Mutational analysis of a minibinder against small ribosomal subunit protein bS16

Target sequence, from bS16: MVRLRMMRMGRKNRPYYRIGAFDAHEERDGKIIENLGTYDPMESNNEKQVTLKKERVEYWLGVGAKPTESVASVLKKFGIALKK

Starting minibinder, 93 residues: SPEEEREDKLINVYALIDDGSPASEIVSAIRRLAATEGAEENAEDFADDLKPIFRLHLGAASSVIKELLKVGDDDEVVQKIFAAAQEVVAENQ

Here is the predicted structure of the unmutated complex.
Amino acid sequence: MVRLRMMRMGRKNRPYYRIGAFDAHEERDGKIIENLGTYDPMESNNEKQVTLKKERVEYWLGVGAKPTESVASVLKKFGIALKK
Amino acid sequence: SPEEEREDKLINVYALIDDGSPASEIVSAIRRLAATEGAEENAEDFADDLKPIFRLHLGAASSVIKELLKVGDDDEVVQKIFAAAQEVVAENQ
């Protein structure tokens, strides 16, 4: 099963995230299937705060990938439907 | 993994603050973060990561402070995050 989740990037005291498709059963960190974007919670410009490959996100959702709670929150902010 | 779960709950706090969610929802998310495995060992890191977010959203910081004063919570992790919000608001007075 594929999950859409965030991976912490950058350094301590500077939250910054990659959004990606990952294997849900995988215990090994860094086994990314596809890079889907970034989330920078410290970015004051709302247009730059999130980057998304929207078509790829929609593809993964369409084939049954499950977003984590955090990814779901970000997707709703940018108007991406969470159903197939 | 416990680390992944902690990070997911922390990100959800960021997202709710950024979205302008009601303070009760933000506090609920803070409590969920505090309930994760290993939260106590990471409470200082949560506070450090949340301070710049509170600085960008002073209204949210103030509302979270008011909500926690109203409902109360003795949890060590919740208190550390509460103190972070207080520090940020005090910096801007």

The site on bS16 centres on a largely nonpolar patch formed by Met6, Pro15, Tyr17, Tyr39, Pro41 and Met42. Around it lie the basic target residues Arg5, Arg8, Lys12 and Lys77, and a polar stretch, Thr68 to Ser70, where a loop enters a helix. The binder meets this surface with its first and third helices. All structures and binding effects described here come from computational prediction, and none has been measured. Each design is made from the current lead, the best design so far, which at first is the starting sequence.

1. The first design is p.Asp8Asn + p.Ile11Ala + p.Ile53Leu. In binder helix 1, Asp8 hydrogen-bonds to target Thr68 and Ser70, and Ile11 sits against target Met6, Tyr17, Tyr39 and Ser70. In helix 3, Ile53 contacts target Pro41 and Met42. The prediction is that these mutations greatly weaken binding, so they are dropped. No reliable bound arrangement emerges. Alanine may leave a cavity in the nonpolar patch, although its effect is not isolated.

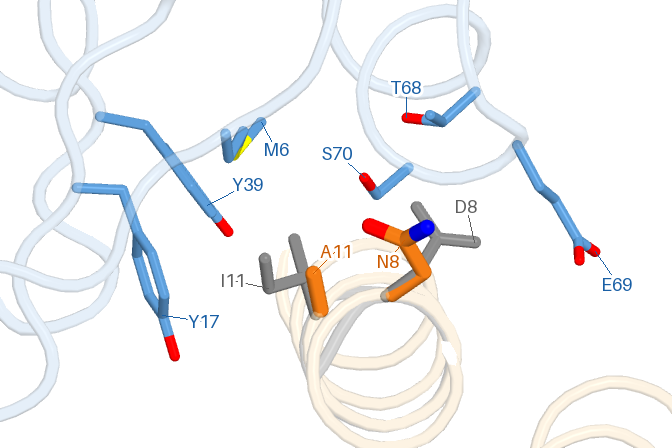
Binder p.Ile11Ala + p.Asp8Asn overlaid on the earlier pose near target Met6, Tyr17, Tyr39 and Ser70, with old side chains gray, new ones orange and target residues blue. Throughout, dashed lines are the polar contacts of just the one model drawn; the description keeps to bonds found in a majority of the models.

2. The design p.Glu7Phe + p.Asp8Gln + p.Asn12His alters polar residues of helix 1. Binder Glu7 forms a salt bridge with target Arg8 and a hydrogen bond with target Tyr17, while binder Asp8 and Asn12 hydrogen-bond along the target's Thr68 to Ser70 stretch. As a result of these mutations, much of the predicted affinity is lost, and the current lead stands. The binder cannot be placed with confidence, perhaps because the larger, uncharged replacements fit these polar partners poorly.

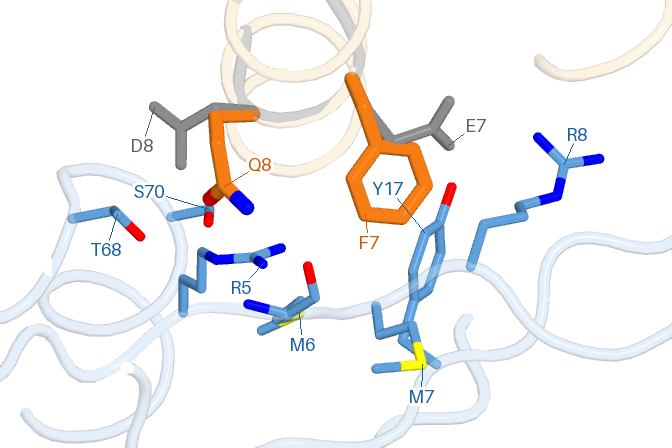
Binder p.Glu7Phe + p.Asp8Gln overlaid on the earlier pose near target Arg8, Tyr17, Thr68 and Ser70.

3. Next is p.Ile11Asn + p.Ile53Met + p.Leu56Tyr. Binder Ile11 occupies the nonpolar patch, while Ile53 and Leu56 of helix 3 both rest on target Met42. The variant is predicted to engage the target far less strongly than the current lead and is set aside. Its position on the target is uncertain. One plausible cost is burying the polar amide of asparagine where a hydrocarbon side chain had been.

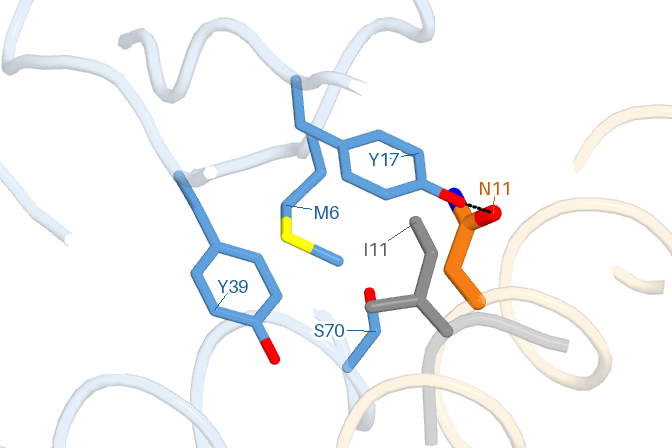
Binder p.Ile11Asn with target Met6, Tyr17, Tyr39 and Ser70.

4. The mutation p.Ala15Pro replaces a helix 1 residue that only grazes target Tyr39 and Ser73. The computed change in binding is a large increase, and this design becomes the current lead. The proline itself just brushes target Tyr39. Elsewhere, binder Glu4 gains a salt bridge with target Arg3 and binder Tyr14 reaches target Tyr39, while the salt bridges of binder Glu7 and Asp18 and a hydrogen bond from binder Asp49 disappear. Proline tends to bend a helix and may reseat this one, but the contacts do not clearly explain the gain.

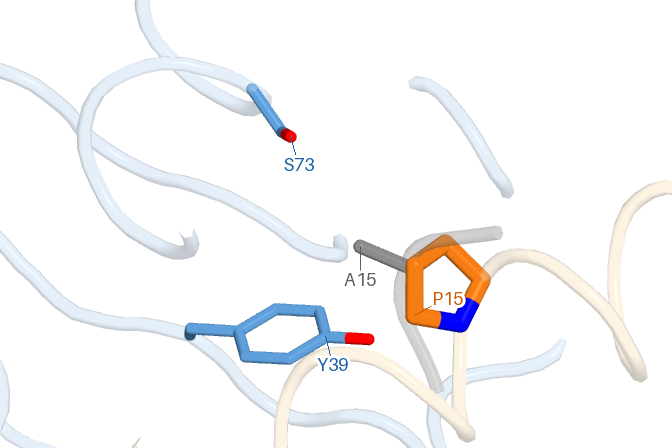
Binder p.Ala15Pro with target Tyr39 and Ser73.

5. In p.Glu4Asp + p.Asp8His + p.Ile11Lys, the outgoing glutamate pairs with target Arg3 and Arg5, the aspartate bonds to target Thr68 and Ser70, and the isoleucine lies in the nonpolar patch. The expectation is that this combination sharply weakens binding, and it is not kept. No dependable complex is obtained. A likely contributor is the lysine, which would bring a charge into nonpolar surroundings on an already basic target.

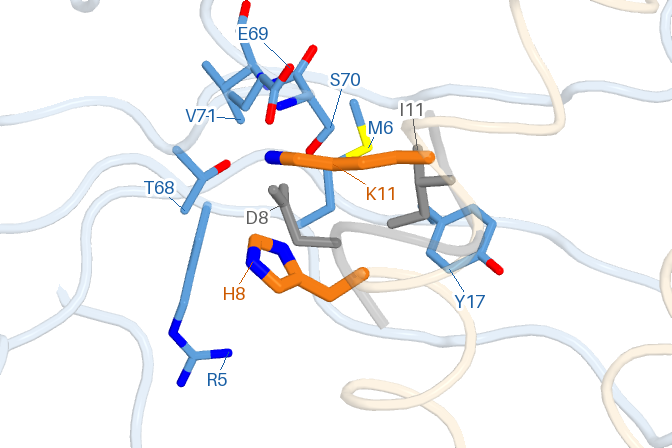
Binder p.Ile11Lys + p.Asp8His overlaid on the earlier pose near target Met6, Tyr17, Thr68 and Ser70.

6. The design p.Tyr14Leu + p.Asp18Ser + p.Asp48His spans both contact helices. Binder Tyr14 lies against target Pro15, Tyr17, Tyr39 and Pro41, binder Asp18 skims target Asn46 and Gln49, and binder Asp48 touches target Asn13. With these mutations, predicted affinity falls steeply, and the current lead is retained. The binding geometry is unresolved. Removing two negative charges and an aromatic ring could reduce both attraction and packing, but the effects cannot be separated.

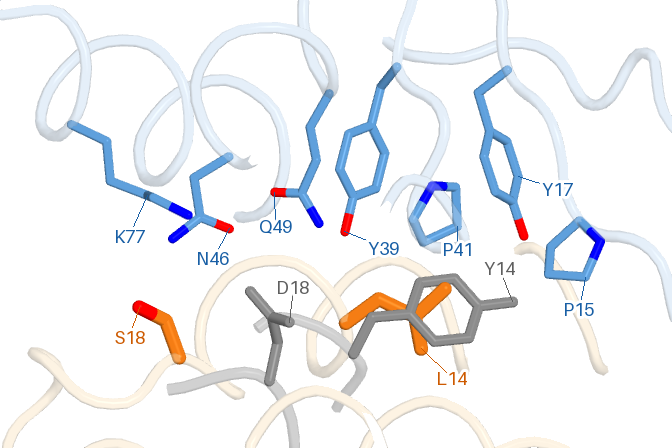
Binder p.Tyr14Leu + p.Asp18Ser with target Pro15, Tyr17, Tyr39, Pro41 and Gln49.

7. The next combination is p.Glu7Tyr + p.Pro15Arg + p.Asp49Glu. In the current lead, Glu7 contacts target Tyr17, binder Pro15 lightly touches target Tyr39, and binder Asp49 pairs with target Arg8. As modelled, the variant engages the target much less strongly than the current lead and is discarded. It has no well-defined bound position. The shift toward positive charge and the added bulk may both contribute.

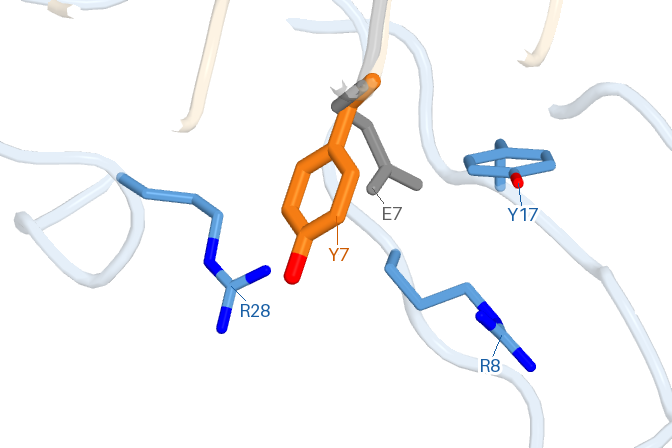
Binder p.Glu7Tyr overlaid on the earlier pose near target Arg8, Tyr17 and Arg28.

8. The design p.Asn12Val + p.Pro15Leu + p.Asp18Asn changes successive turns of helix 1. Binder Asn12 hydrogen-bonds to target Glu69 and the Ser70 backbone, whereas binder Pro15 and Asp18 make only marginal contact. The predicted change in binding is an increase, making this the current lead. Val12 stays against target Glu69 and Ser70, and Leu15 fits against target Tyr39, Ser70 and Val74. Asn18 hydrogen-bonds to target Tyr39 and the Pro41 backbone, and binder Glu7 regains its salt bridge with target Arg8. Fuller packing and the new polar contacts probably outweigh the lost bonds, though the credit belongs to the set.

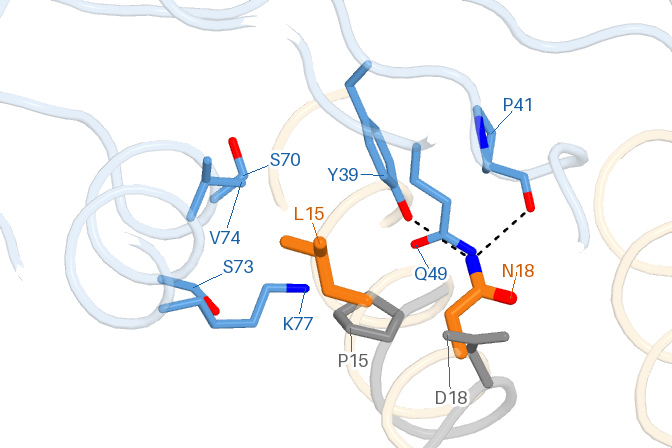
Binder p.Asp18Asn + p.Pro15Leu with target Tyr39, Pro41, Gln49, Ser70 and Val74.

9. On its own, p.Glu7Tyr replaces the glutamate that pairs with target Arg8 and hydrogen-bonds to target Tyr17. The prediction is that it greatly weakens binding, so the glutamate stays. The tyrosine finds no stable contact, binder Asp48 loses its salt bridge with target Lys12, and binder Asp49 loses its bond to the target Asn13 backbone. A bulky aromatic ring seems to suit this position poorly, giving up the ion pair with nothing in return.

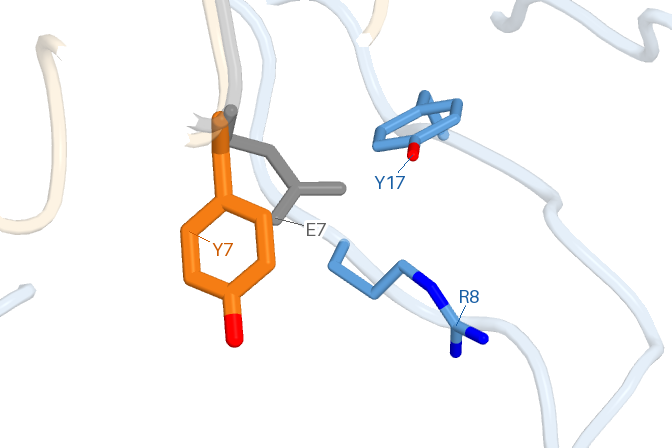
Binder p.Glu7Tyr with target Arg8 and Tyr17.

10. In p.Glu3Met + p.Tyr14Leu + p.Asn92Ser, binder Glu3 (helix 1) and Asn92 (helix 5) have no persistent target contact. Binder Tyr14 covers target Pro15, Tyr17, Tyr39 and Pro41 and hydrogen-bonds to Tyr17. As a result of these mutations, predicted affinity is gained, and all three enter the current lead. Leu14 keeps the packing against target Pro15, Tyr17 and Pro41, and binder Asp49 now touches target Pro15. Binder Met3 and Ser92 remain off the interface. Leucine appears adequate for this nonpolar surface, but the contacts offer no clear cause for the improvement.

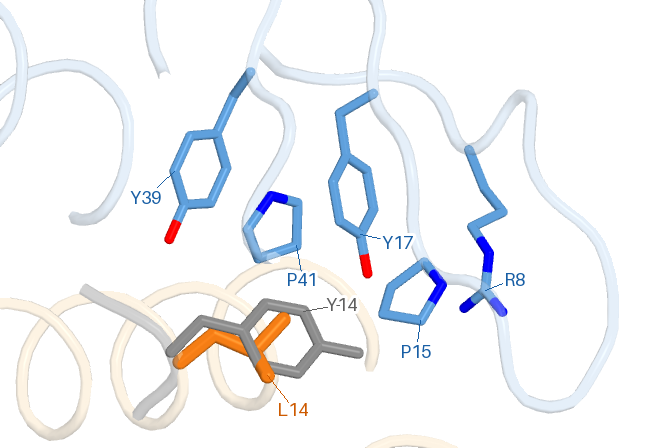
Binder p.Tyr14Leu with target Pro15, Tyr17, Tyr39 and Pro41.

11. The mutation p.Leu15Ile reshapes the side chain lying against target Tyr39, Ser70 and Val74. The variant is expected to engage the target about as strongly as the current lead, which is kept. Isoleucine retains target Tyr39 and Ser70 and trades Val74 for Ser73, while binder Asp49 loses contact with target Pro15. Either isomer apparently covers this surface well enough.

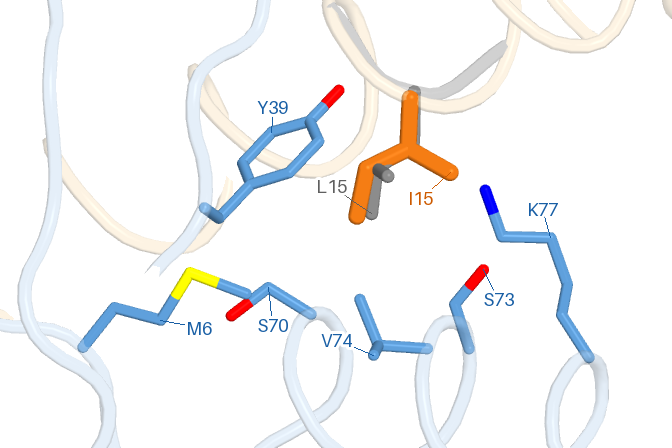
Binder p.Leu15Ile with target Tyr39, Ser70, Ser73 and Val74.

12. In helix 3, p.Ile53Leu changes a residue resting on target Pro41 and Met42. The computed change in binding is essentially none, and Ile53 is retained. Leucine contacts only target Pro41. The lost contact may matter little because binder Pro52 and Leu56 still cover target Met42.

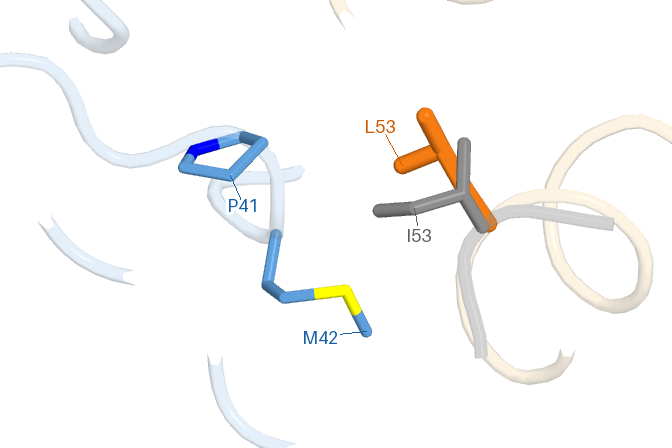
Binder p.Ile53Leu with target Pro41 and Met42.

13. The mutation p.Leu14Tyr restores the starting residue where leucine contacts target Pro15, Tyr17 and Pro41. The expectation is that binding stays about the same, so the current lead keeps leucine. Tyrosine adds contact with target Tyr39, while binder Asp49 loses contact with target Pro15. The two side chains look interchangeable here, which argues against crediting the gain in design 10 to Leu14 alone.

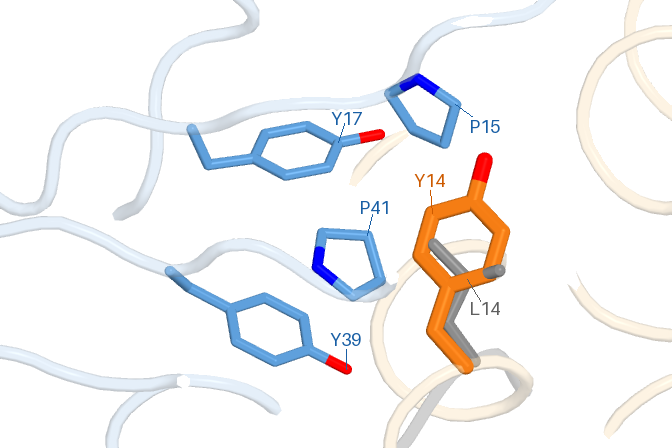
Binder p.Leu14Tyr with target Pro15, Tyr17, Tyr39 and Pro41.

14. The design p.Val12Leu + p.Leu14Ile + p.Leu15Thr alters the valine beside target Glu69 and Ser70 and the two leucines that together span target Pro15, Tyr17, Tyr39, Pro41, Ser70 and Val74. With these mutations, predicted affinity declines, and they are not carried forward. Leu12 keeps the valine's partners, but Ile14 reaches only target Pro41, and Thr15 exchanges packing for a hydrogen bond to target Tyr39. The salt bridge of binder Glu7 is among the other losses. Reduced nonpolar coverage is a likely explanation.

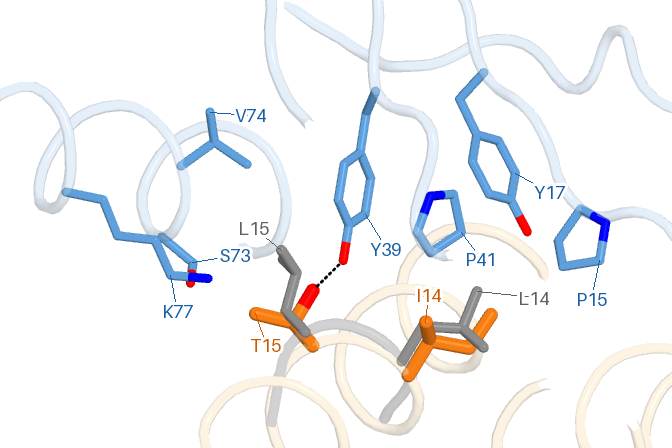
Binder p.Leu14Ile + p.Leu15Thr with target Pro15, Tyr17, Tyr39, Pro41 and Val74.

15. Next is p.Asp8Lys + p.Ile11Leu + p.Ile53Phe. Binder Asp8 hydrogen-bonds to target Thr68 and Ser70 and to the backbone of Glu69 and Ser70, while the two isoleucines contact the nonpolar patch. The variant is predicted to engage the target far less strongly than the current lead and is dropped. No trustworthy placement is found. Aspartate is well suited to capping the exposed backbone amides at the start of a helix, a role lysine cannot fill, although the bulk of phenylalanine may also matter.

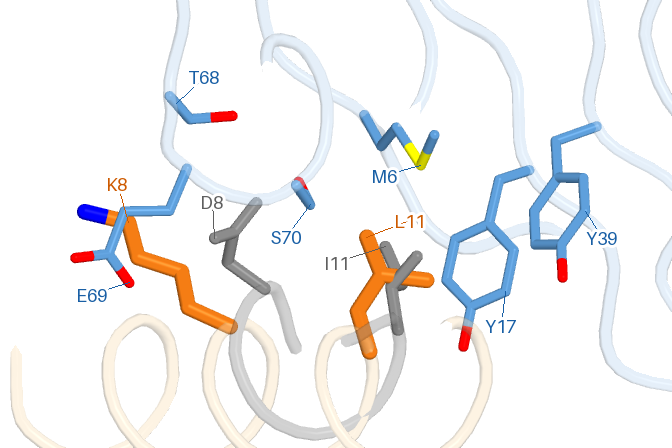
Binder p.Ile11Leu + p.Asp8Lys with target Met6, Tyr17, Thr68, Glu69 and Ser70.

16. In p.Glu4Arg + p.Glu7Leu + p.Ile11Leu, the outgoing glutamates pair with target Arg5 and Arg8, respectively, and the isoleucine contacts target Met6, Tyr17, Tyr39 and Ser70. The modelled change in binding is negligible, and the current lead stands. Leu11 keeps the same partners, and Leu7 rests on target Tyr17. Arg4 lies near the like charge of target Arg5, but forms a salt bridge with target Asp29 and bonds to the target backbone at Glu26 and Glu27. These new contacts may offset the lost ion pairs.

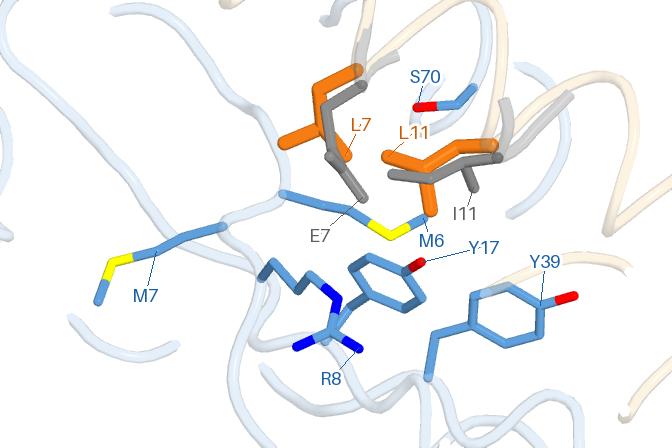
Binder p.Ile11Leu + p.Glu7Leu with target Met6, Arg8, Tyr17, Tyr39 and Ser70.

The best design overall is design 10, which is predicted to bind far more strongly than the start, with a confidently modelled interface. It differs from the start by p.Glu3Met + p.Asn12Val + p.Tyr14Leu + p.Ala15Leu + p.Asp18Asn + p.Asn92Ser.

Final sequence: SPMEEREDKLIVVLLLINDGSPASEIVSAIRRLAATEGAEENAEDFADDLKPIFRLHLGAASSVIKELLKVGDDDEVVQKIFAAAQEVVAESQ

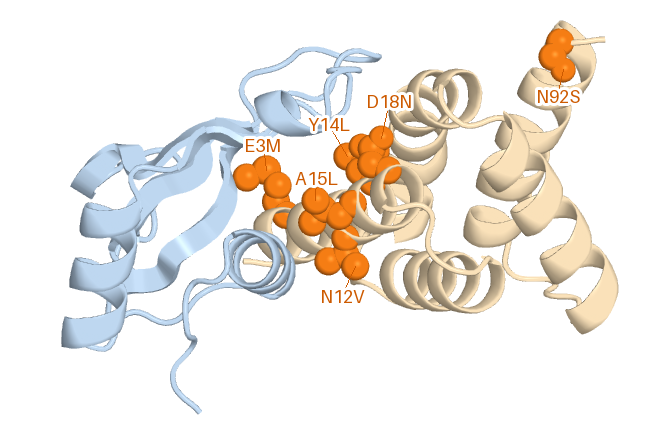
The final complex, with the target pale blue, the binder pale orange and side chains that differ from the start as orange spheres.

The predictions favor a binder whose first helix lays a nonpolar ridge across target Met6, Tyr17, Tyr39 and Pro41. Suitable binder residues are isoleucine or leucine at position 11, leucine or tyrosine at 14, and leucine or isoleucine at 15, where proline also improves on alanine for unclear reasons. Val12 and the hydrogen-bonding Asn18 are favored as a set with Leu15. Helix 3 extends the coverage over target Pro41 and Met42 through Pro52, Leu56 and either isoleucine or leucine at 53.

Around this core, the predictions favor binder Asp8 at the start of the target's Glu69 helix, and acidic residues at binder positions 4, 7, 45 and 49 facing target Arg5, Arg8 and Lys12. Arginine at 4 and leucine at 7 are nevertheless tolerated together, alongside Leu11. The clearest substitution to avoid is tyrosine at 7. On the evidence of combined mutations only, predicted binding also suffers when Asp8 is replaced, when position 11 becomes small, polar or charged, or when packing at 14 and 15 is reduced together.